A nanobody against an archaeal DUF5678 protein

The target, a DUF5678 domain-containing protein from Thermoplasmatales archaeon I-plasma, possibly one domain of it: MTMQIPLEVLEDFTEYAKNAEYANSIYQELKGHVGYFVAIAEGRILGYSSDKEELTEKFGNIKGVYIDLITPENLIWIL

The starting binder, a nanobody: QVQLQESGGGVVGPGGSLRLACAFSGRRFGSYFVAWFRQTPGEERDFVAAIAPNGHLTSYGDFVEGRFTITRDNAKNTVNLQMNFLKPEDTADYYCAAFYLDPDGELVFYWGQGTQVTVSS

Modelled complex:
């Protein structure tokens, strides 16, 4: 594997990918919050907010934090 | 299969701006991270910026110093790099790359062919 991406960036993105996969695995918990943003890190939900900036301010410094809008399109892929 | 094509390079004066684009063709663009790298002759590629599949996590190389912004539009299968306040040391070939982690945890990369940015003093 070529080490072209800085290690700290790679670690950040690897953790993001784990959190994104966790989000996909918890469809039943997320489907009740369509229209909200969710923040996920360390394999758990950190919070919901209708204001993305609130989540970014609170949790944006956490390595690999996954923040996304919960939409019907995201939920369709689970089914 | 997956192909990437950069555009938007050119010649500008110091302090100028350019907007690079990376056009992705292939399936599942929304599943890829995308990064920009740059390279000058005889040197290794330097990391410039990267963006997560959903667009909400970004990273920048230290030399960027807040001057560049990476964005993506998953509906158009594009990634852009807005470059402001360009300096002569930003002169390089700029490459986009798409990547993901395979099931074994290894990174799989697809590279574009590059676009030249020249900042003349």
């Amino acid at each position: 594997m070529t080490m072209q991406i800085p290690l700290e960036v790679l670690e950040d993105f690897t953790e993001y990918a784990k959190n994104a996969e966790y989000a996909n695995s918890i469809y039943q918990e997320l489907k009740g919050h369509v229209g909200y943003f969710v923040a996920i890190a360390e394999g758990r939900i950190l919070g919901y907010s209708s204001d993305k900036e609130e989540l970014t301010e609170k949790f944006g410094n956490i390595k690999g934090v996954y923040i996304d809008l919960i939409t019907p399109e995201n939920l369709i892929w689970i089914l | 299969q997956v192909q990437l094509q950069e555009s938007g390079g050119g010649v500008v004066g110091p302090g100028g701006s350019l907007r690079l684009a990376c056009a992705f063709s292939g399936r599942r663009f929304g599943s890829y991270f995308v990064a920009w790298f740059r390279q000058t002759p005889g040197e290794e590629r330097d990391f410039v910026a990267a963006i997560a599949p959903n667009g909400h996590l970004t990273s920048y190389g230290d030399f960027v110093e807040g001057r560049f912004t990476i964005t993506r539009d998953n509906a158009k299968n594009t990634v852009n790099l807005q470059m402001n306040f360009l300096k002569p040391e930003d002169t390089a070939d700029y490459y986009c790359a798409a990547f993901y982690l395979d099931p074994d945890g290894e990174l799989v990369f697809y590279w574009g062919q590059g676009t030249q940015v020249t900042v003349s003093s």

The starting nanobody's CDRs gathered around a target helix, with F33 against target F13 and Y16, and CDR3 reaching target I5, L10, F13 and T14. Framework aromatics covered the target's N-terminal loop, while CDR2 hydrogen-bonded to target Y16, K52 and the backbone of strand residue I67.

All structures and binding effects here were computed, not measured. Each design was compared with the parent, the best design so far, and numbering is sequential along each chain.

Design 1. P53→I, N54→E and L57→I, all in CDR2, were predicted to diminish binding. In the parent, all three positions touched target Y16, and N54 also lay against target D68. The variant had no reliable pose, so any explanation is tentative, but glutamate beside D68 could have brought charge repulsion.

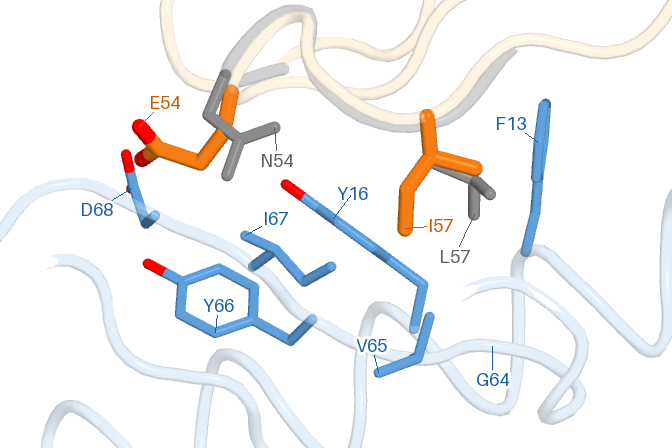
N54→E and L57→I laid onto the parent's pose near target F13, Y16 and D68, with old side chains gray, new ones orange and target residues blue. In every panel, a dashed line is a polar contact in that particular model; the text goes by what most predictions agree on, which may be fewer bonds.

Design 2. With S31→R in CDR1 and L107→P in CDR3, computed binding went up. Neither residue at 31 made a lasting contact. Proline kept the leucine's contact with target L10 and added I5, so its compact ring may have suited this nonpolar patch, although the edits were not tested separately. This design became the parent.

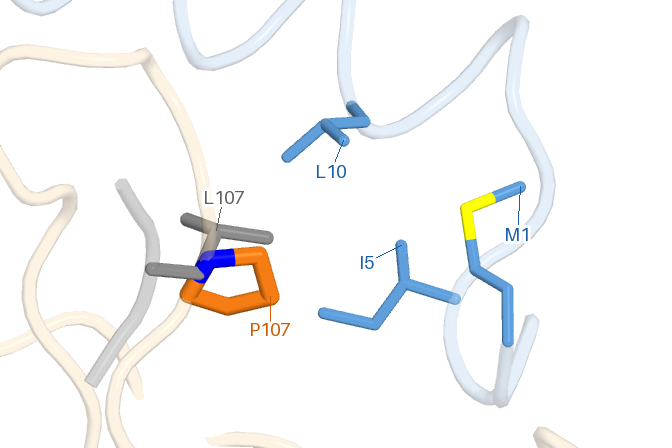
L107→P beside target I5 and L10.

Design 3. I51→D and S59→D in CDR2 were predicted to be damaging. Position 51 only grazed target F13 in either form. D59 still lay on target V9 but brought its negative charge close to target D12, a plausible penalty. The binder's N54 also lost a hydrogen bond to target Y16.

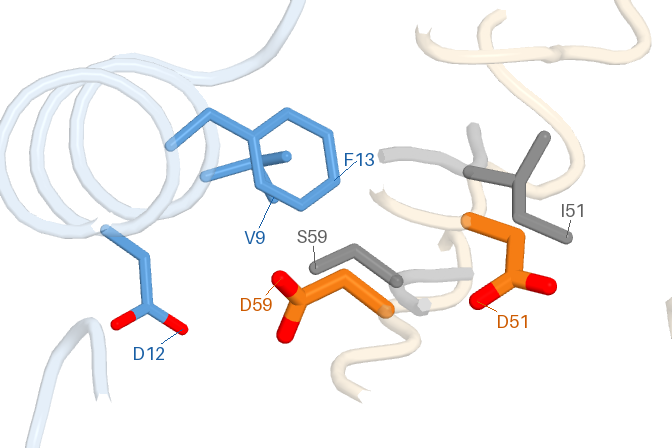
S59→D and I51→D near target V9, D12 and F13.

Design 4. A design carrying A50→I, L57→I and S59→T was predicted to bind far worse. The original CDR2 residues had rested on target V9, D12, F13 and Y16, but the variant could not be placed with confidence. All three replacements branch at the beta carbon and may have crowded the helix. L57→I also appeared in design 1, which makes it a suspect without isolating it.

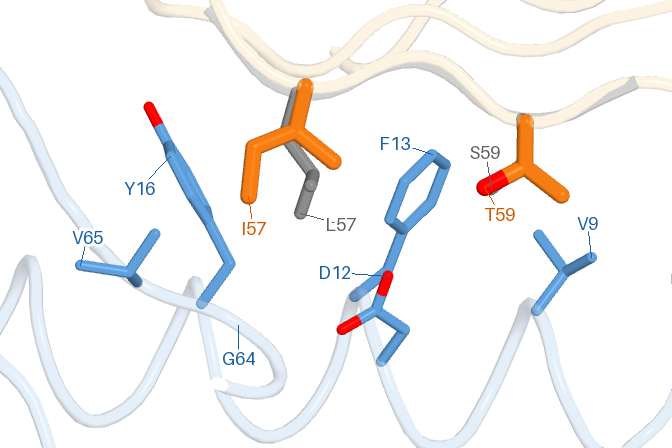
L57→I and S59→T laid onto the parent's pose near target V9, D12, F13 and Y16.

Design 5. Computed binding went down with A50→L and S59→A. L50 reached target I5 as well as F13, and A59 added F13 to its contact with V9. However, the binder's F99 lost target F13, P107 lost target I5, and N54 lost its backbone hydrogen bond to target Y16. Extra bulk at 50 may have displaced useful neighbours.

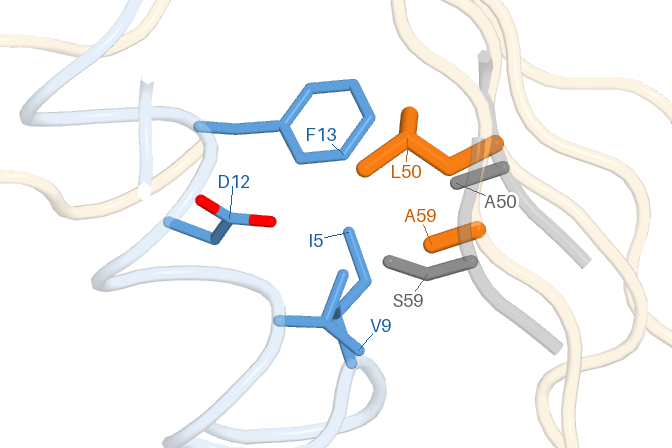
S59→A and A50→L near target I5, V9 and F13.

Design 6. The CDR3 edits L101→M and F109→I were predicted to diminish binding. Methionine added target F13 to the leucine's contact with T14, while position 109 switched from target I5 to M3. The binder's P107 came away from target I5 and L10, and N54 lost its backbone hydrogen bond to target Y16, losses that may have outweighed the gains.

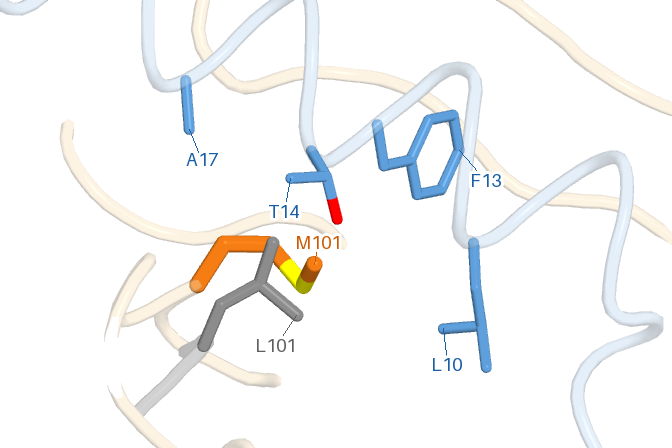
L101→M near target L10, F13 and T14.

Design 7. R28→N and G30→K in CDR1, together with L101→W, were predicted to be damaging. Position 28 remained unengaged, and K30 merely brushed target N74 and W77. Tryptophan spread from target T14 across L10 and F13, but P107 again lost target I5 and L10. The large ring may have competed with the proline for space.

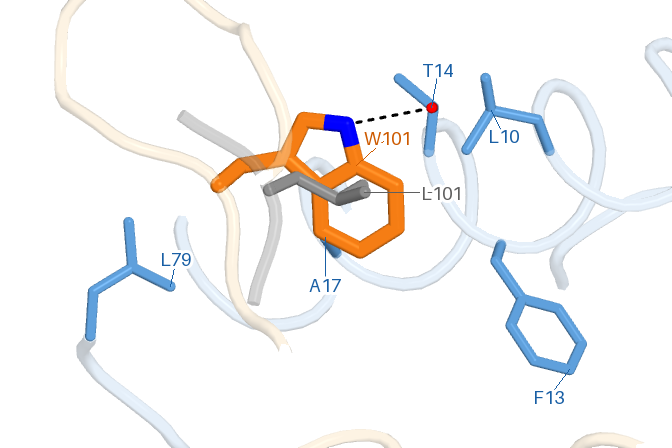
L101→W beside target L10, F13 and T14.

Design 8. R28→G, N54→G and H56→F left computed binding about level, and the parent was kept. Position 28 had no stable contact to lose. G54 gave up the asparagine's bonds to target D68 and I67 but kept a backbone hydrogen bond to Y16, while position 56 moved from target K52 to I67. The asparagine's polar network thus looked dispensable, at least in this combination.

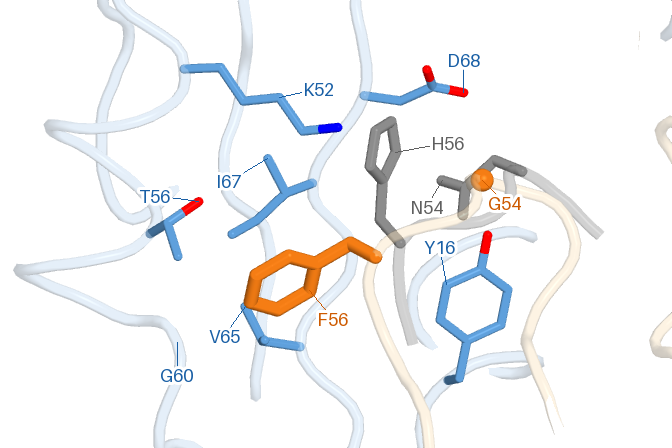
H56→F and N54→G near target Y16, K52, I67 and D68.

Design 9. P103→L and F109→P in CDR3 were predicted to boost binding. Position 103 stayed clear of the target. Proline at 109 exchanged target I5 for M3, which the binder's F37, F99 and P107 now touched too. Isoleucine had also reached M3 in design 6, so any benefit may have come from the surrounding residues closing around the methionine. Both edits were carried forward.

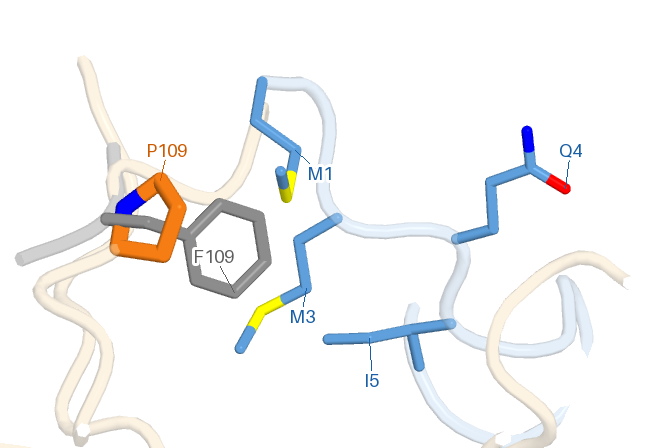
F109→P beside target M3, Q4 and I5.

Design 10. H56→Y and E106→N were predicted to be tolerated, with no real gain, so the parent stayed. Tyrosine lost the histidine's hydrogen bond to target K52, still lay against K52 and I67, and added D68, perhaps an even trade. Position 106 had no persistent contact before or after.

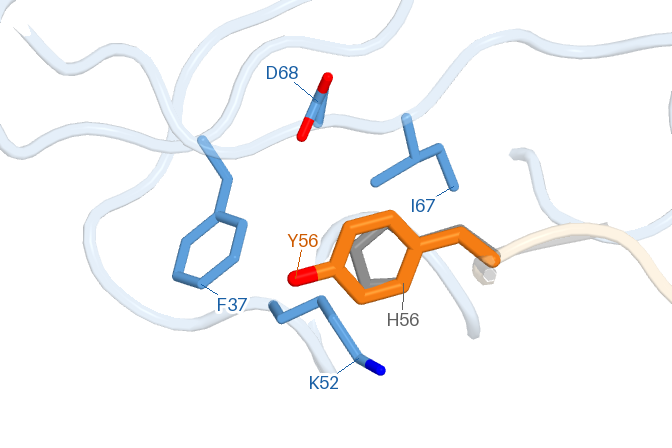
H56→Y near target K52, I67 and D68.

Design 11. The design with N54→G and L101→I was predicted to bind better. G54 shed the asparagine's contacts with target I67 and D68 and hydrogen-bonded through its backbone to Y16 and K52, while the binder's H56 let go of K52. Glycine's flexibility may have eased that arrangement. I101 settled on target L10, F13 and T14, which leucine had only skimmed in the parent, and R28 gained target W77. This became the new parent.

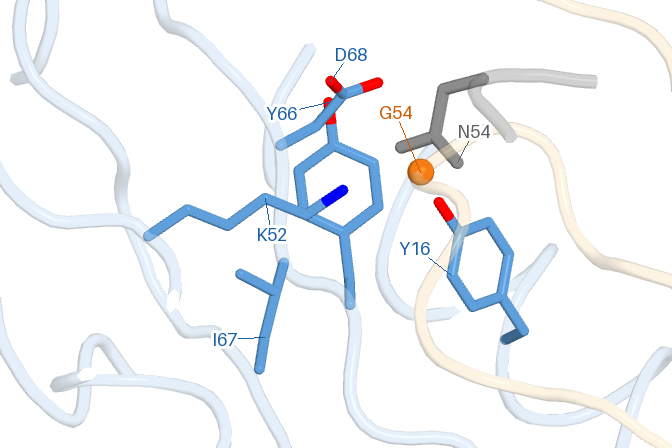
N54→G near target Y16, K52 and D68.

Design 12. Computed binding went down sharply with R28→G, R31→N and F99→Y. Both arginines had lain against target W77, and R31 had hydrogen-bonded to the backbone of target E73; their shorter replacements held neither. Y99 kept target M3 and I5 but lost F13, and P107 lost target M3 and I5. Lost CDR1 reach and a hydroxyl in a nonpolar cluster could each have contributed.

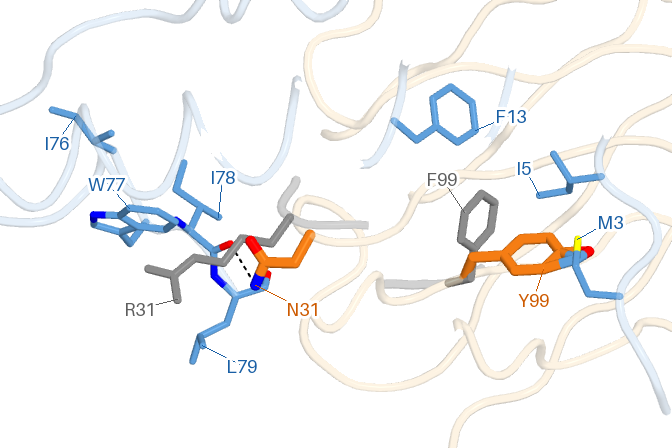
R31→N and F99→Y with target M3, I5, F13 and W77.

Design 13. A52→I in CDR2 and P109→N in CDR3 were predicted to be severely damaging. I52 added target F13 to the alanine's contact with Y16, but the binder's L57 lost target D12 and Y16, and R28 lost target W77. The branched side chain may have wedged CDR2 away. N109 still touched target M3, though a polar amide is probably a poorer partner for methionine.

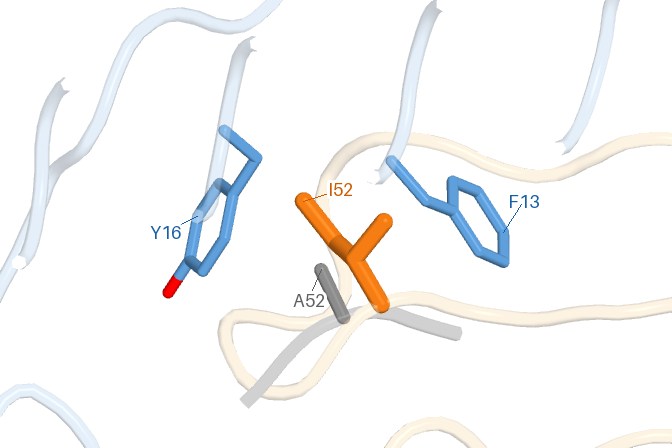
A52→I beside target F13 and Y16.

Design 14. R28→G with H56→Y was predicted to bind worse. Tyrosine left target Y16 but lay along V65, Y66 and I67, adding a hydrogen bond to the I67 backbone to the existing one with V65. Glycine lost the arginine's contact with target W77. That loss may have mattered, since R28→G had been in a neutral design when the arginine was unengaged.

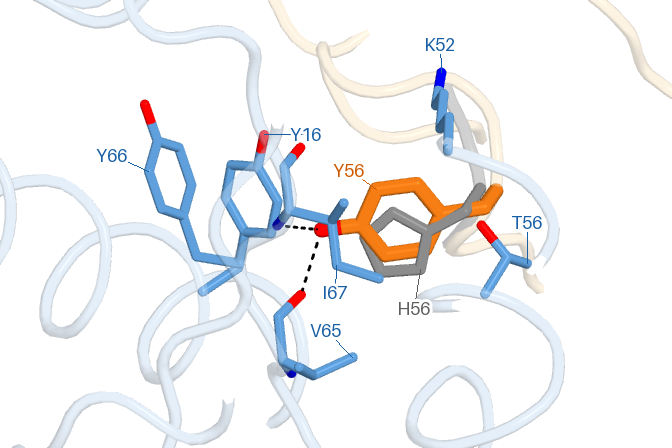
H56→Y near target Y16, V65, Y66 and I67.

Design 15. The CDR2 edits A52→N, H56→Y and L57→S were predicted to be advantageous. Position 52 moved from target Y16 to F13. Y56 lay on target T56, V65 and I67 and hydrogen-bonded to the V65 and I67 backbones. S57 traded the leucine's packing on target D12, F13 and Y16 for a hydrogen bond to D12, a natural partner for a hydroxyl. Since H56→Y had not brought a gain in earlier combinations, it may have depended on these neighbours. All three were carried forward.

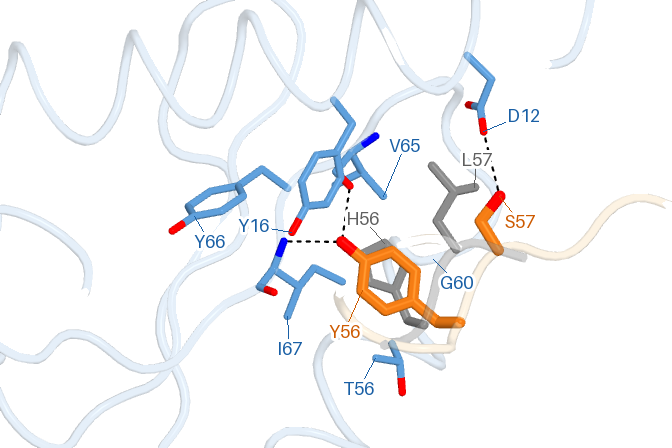
H56→Y and L57→S near target D12, T56, V65 and I67.

Design 16. R28→L and A35→D in CDR1 lowered computed binding. Position 28 lost only a faint touch on target I78. D35 pressed against target M3, which alanine had hardly reached, and P107 lost M3. Placing a carboxylate against this nonpolar side chain probably carried a cost.

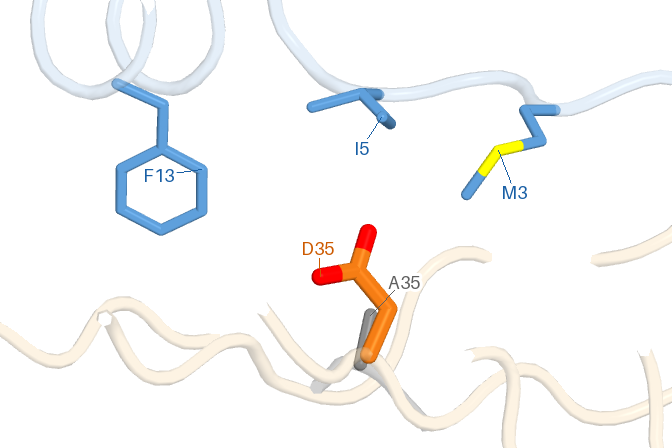
A35→D near target M3, I5 and F13.

Design 17. S57→R and F99→D were predicted to diminish binding. Arginine replaced the serine's hydrogen bond with a salt bridge to target D12 and bonded to the backbone of target G60, N61 and I62. D99, however, kept only target M3, losing I5 and F13. P107 also lost target M3 and I5, and R31 lost its bond to target E73. Disrupting the nonpolar cluster probably outweighed the new polar contacts.

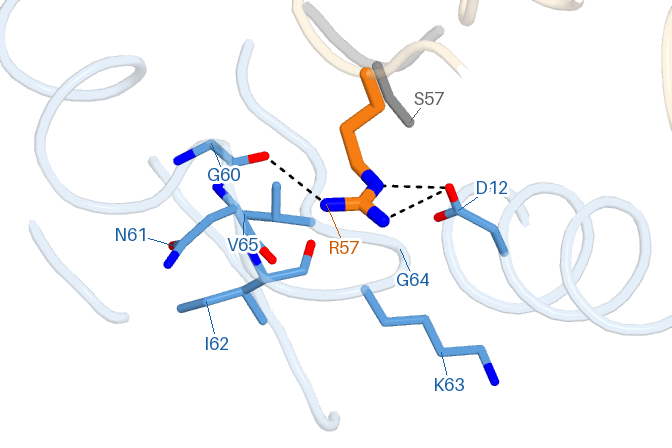
S57→R near target D12, G60, N61 and I62.

The best design overall was design 15, predicted to bind far better than the start. It carried S31→R, A52→N, N54→G, H56→Y, L57→S, L101→I, P103→L, L107→P and F109→P.

Its sequence: QVQLQESGGGVVGPGGSLRLACAFSGRRFGRYFVAWFRQTPGEERDFVAAINPGGYSTSYGDFVEGRFTITRDNAKNTVNLQMNFLKPEDTADYYCAAFYIDLDGEPVPYWGQGTQVTVSS

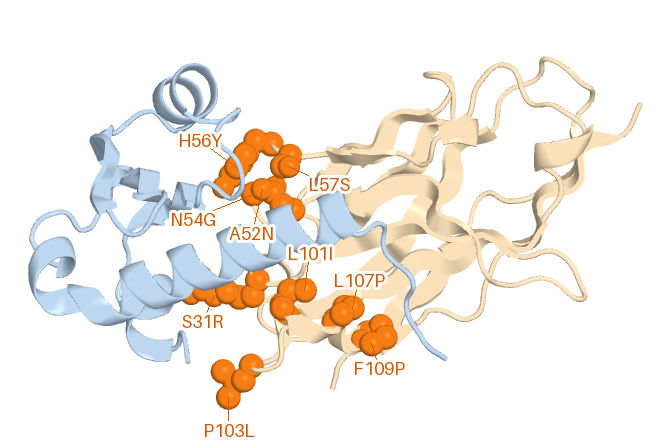
The final complex, with the target pale blue, the binder pale orange and side chains that differ from the start as orange spheres.

The predictions favor a close nonpolar fit around target M3, I5, L10 and F13, supplied by phenylalanine at binder position 99 and prolines at 107 and 109, with framework F37 and W111 also covering M3. On the helix, they favor retaining the binder's F33 and P53 against target Y16, and small residues at 50 and 59 against target F13 and V9.

Around the edges, they favor binder R31 reaching the target E73 and N74 backbones, G54 bonding to target K52, and Y56 along target V65 and I67, accompanied by N52 and by S57 facing target D12. These edits arrived in groups, so their individual worth remains uncertain.

The predictions argue against acidic residues near target D12 or M3, polar replacements for F99, bulky aliphatic residues at 50 or 52, isoleucine at 57, and methionine or tryptophan at 101. A new contact was a poor guide whenever neighbouring residues lost theirs.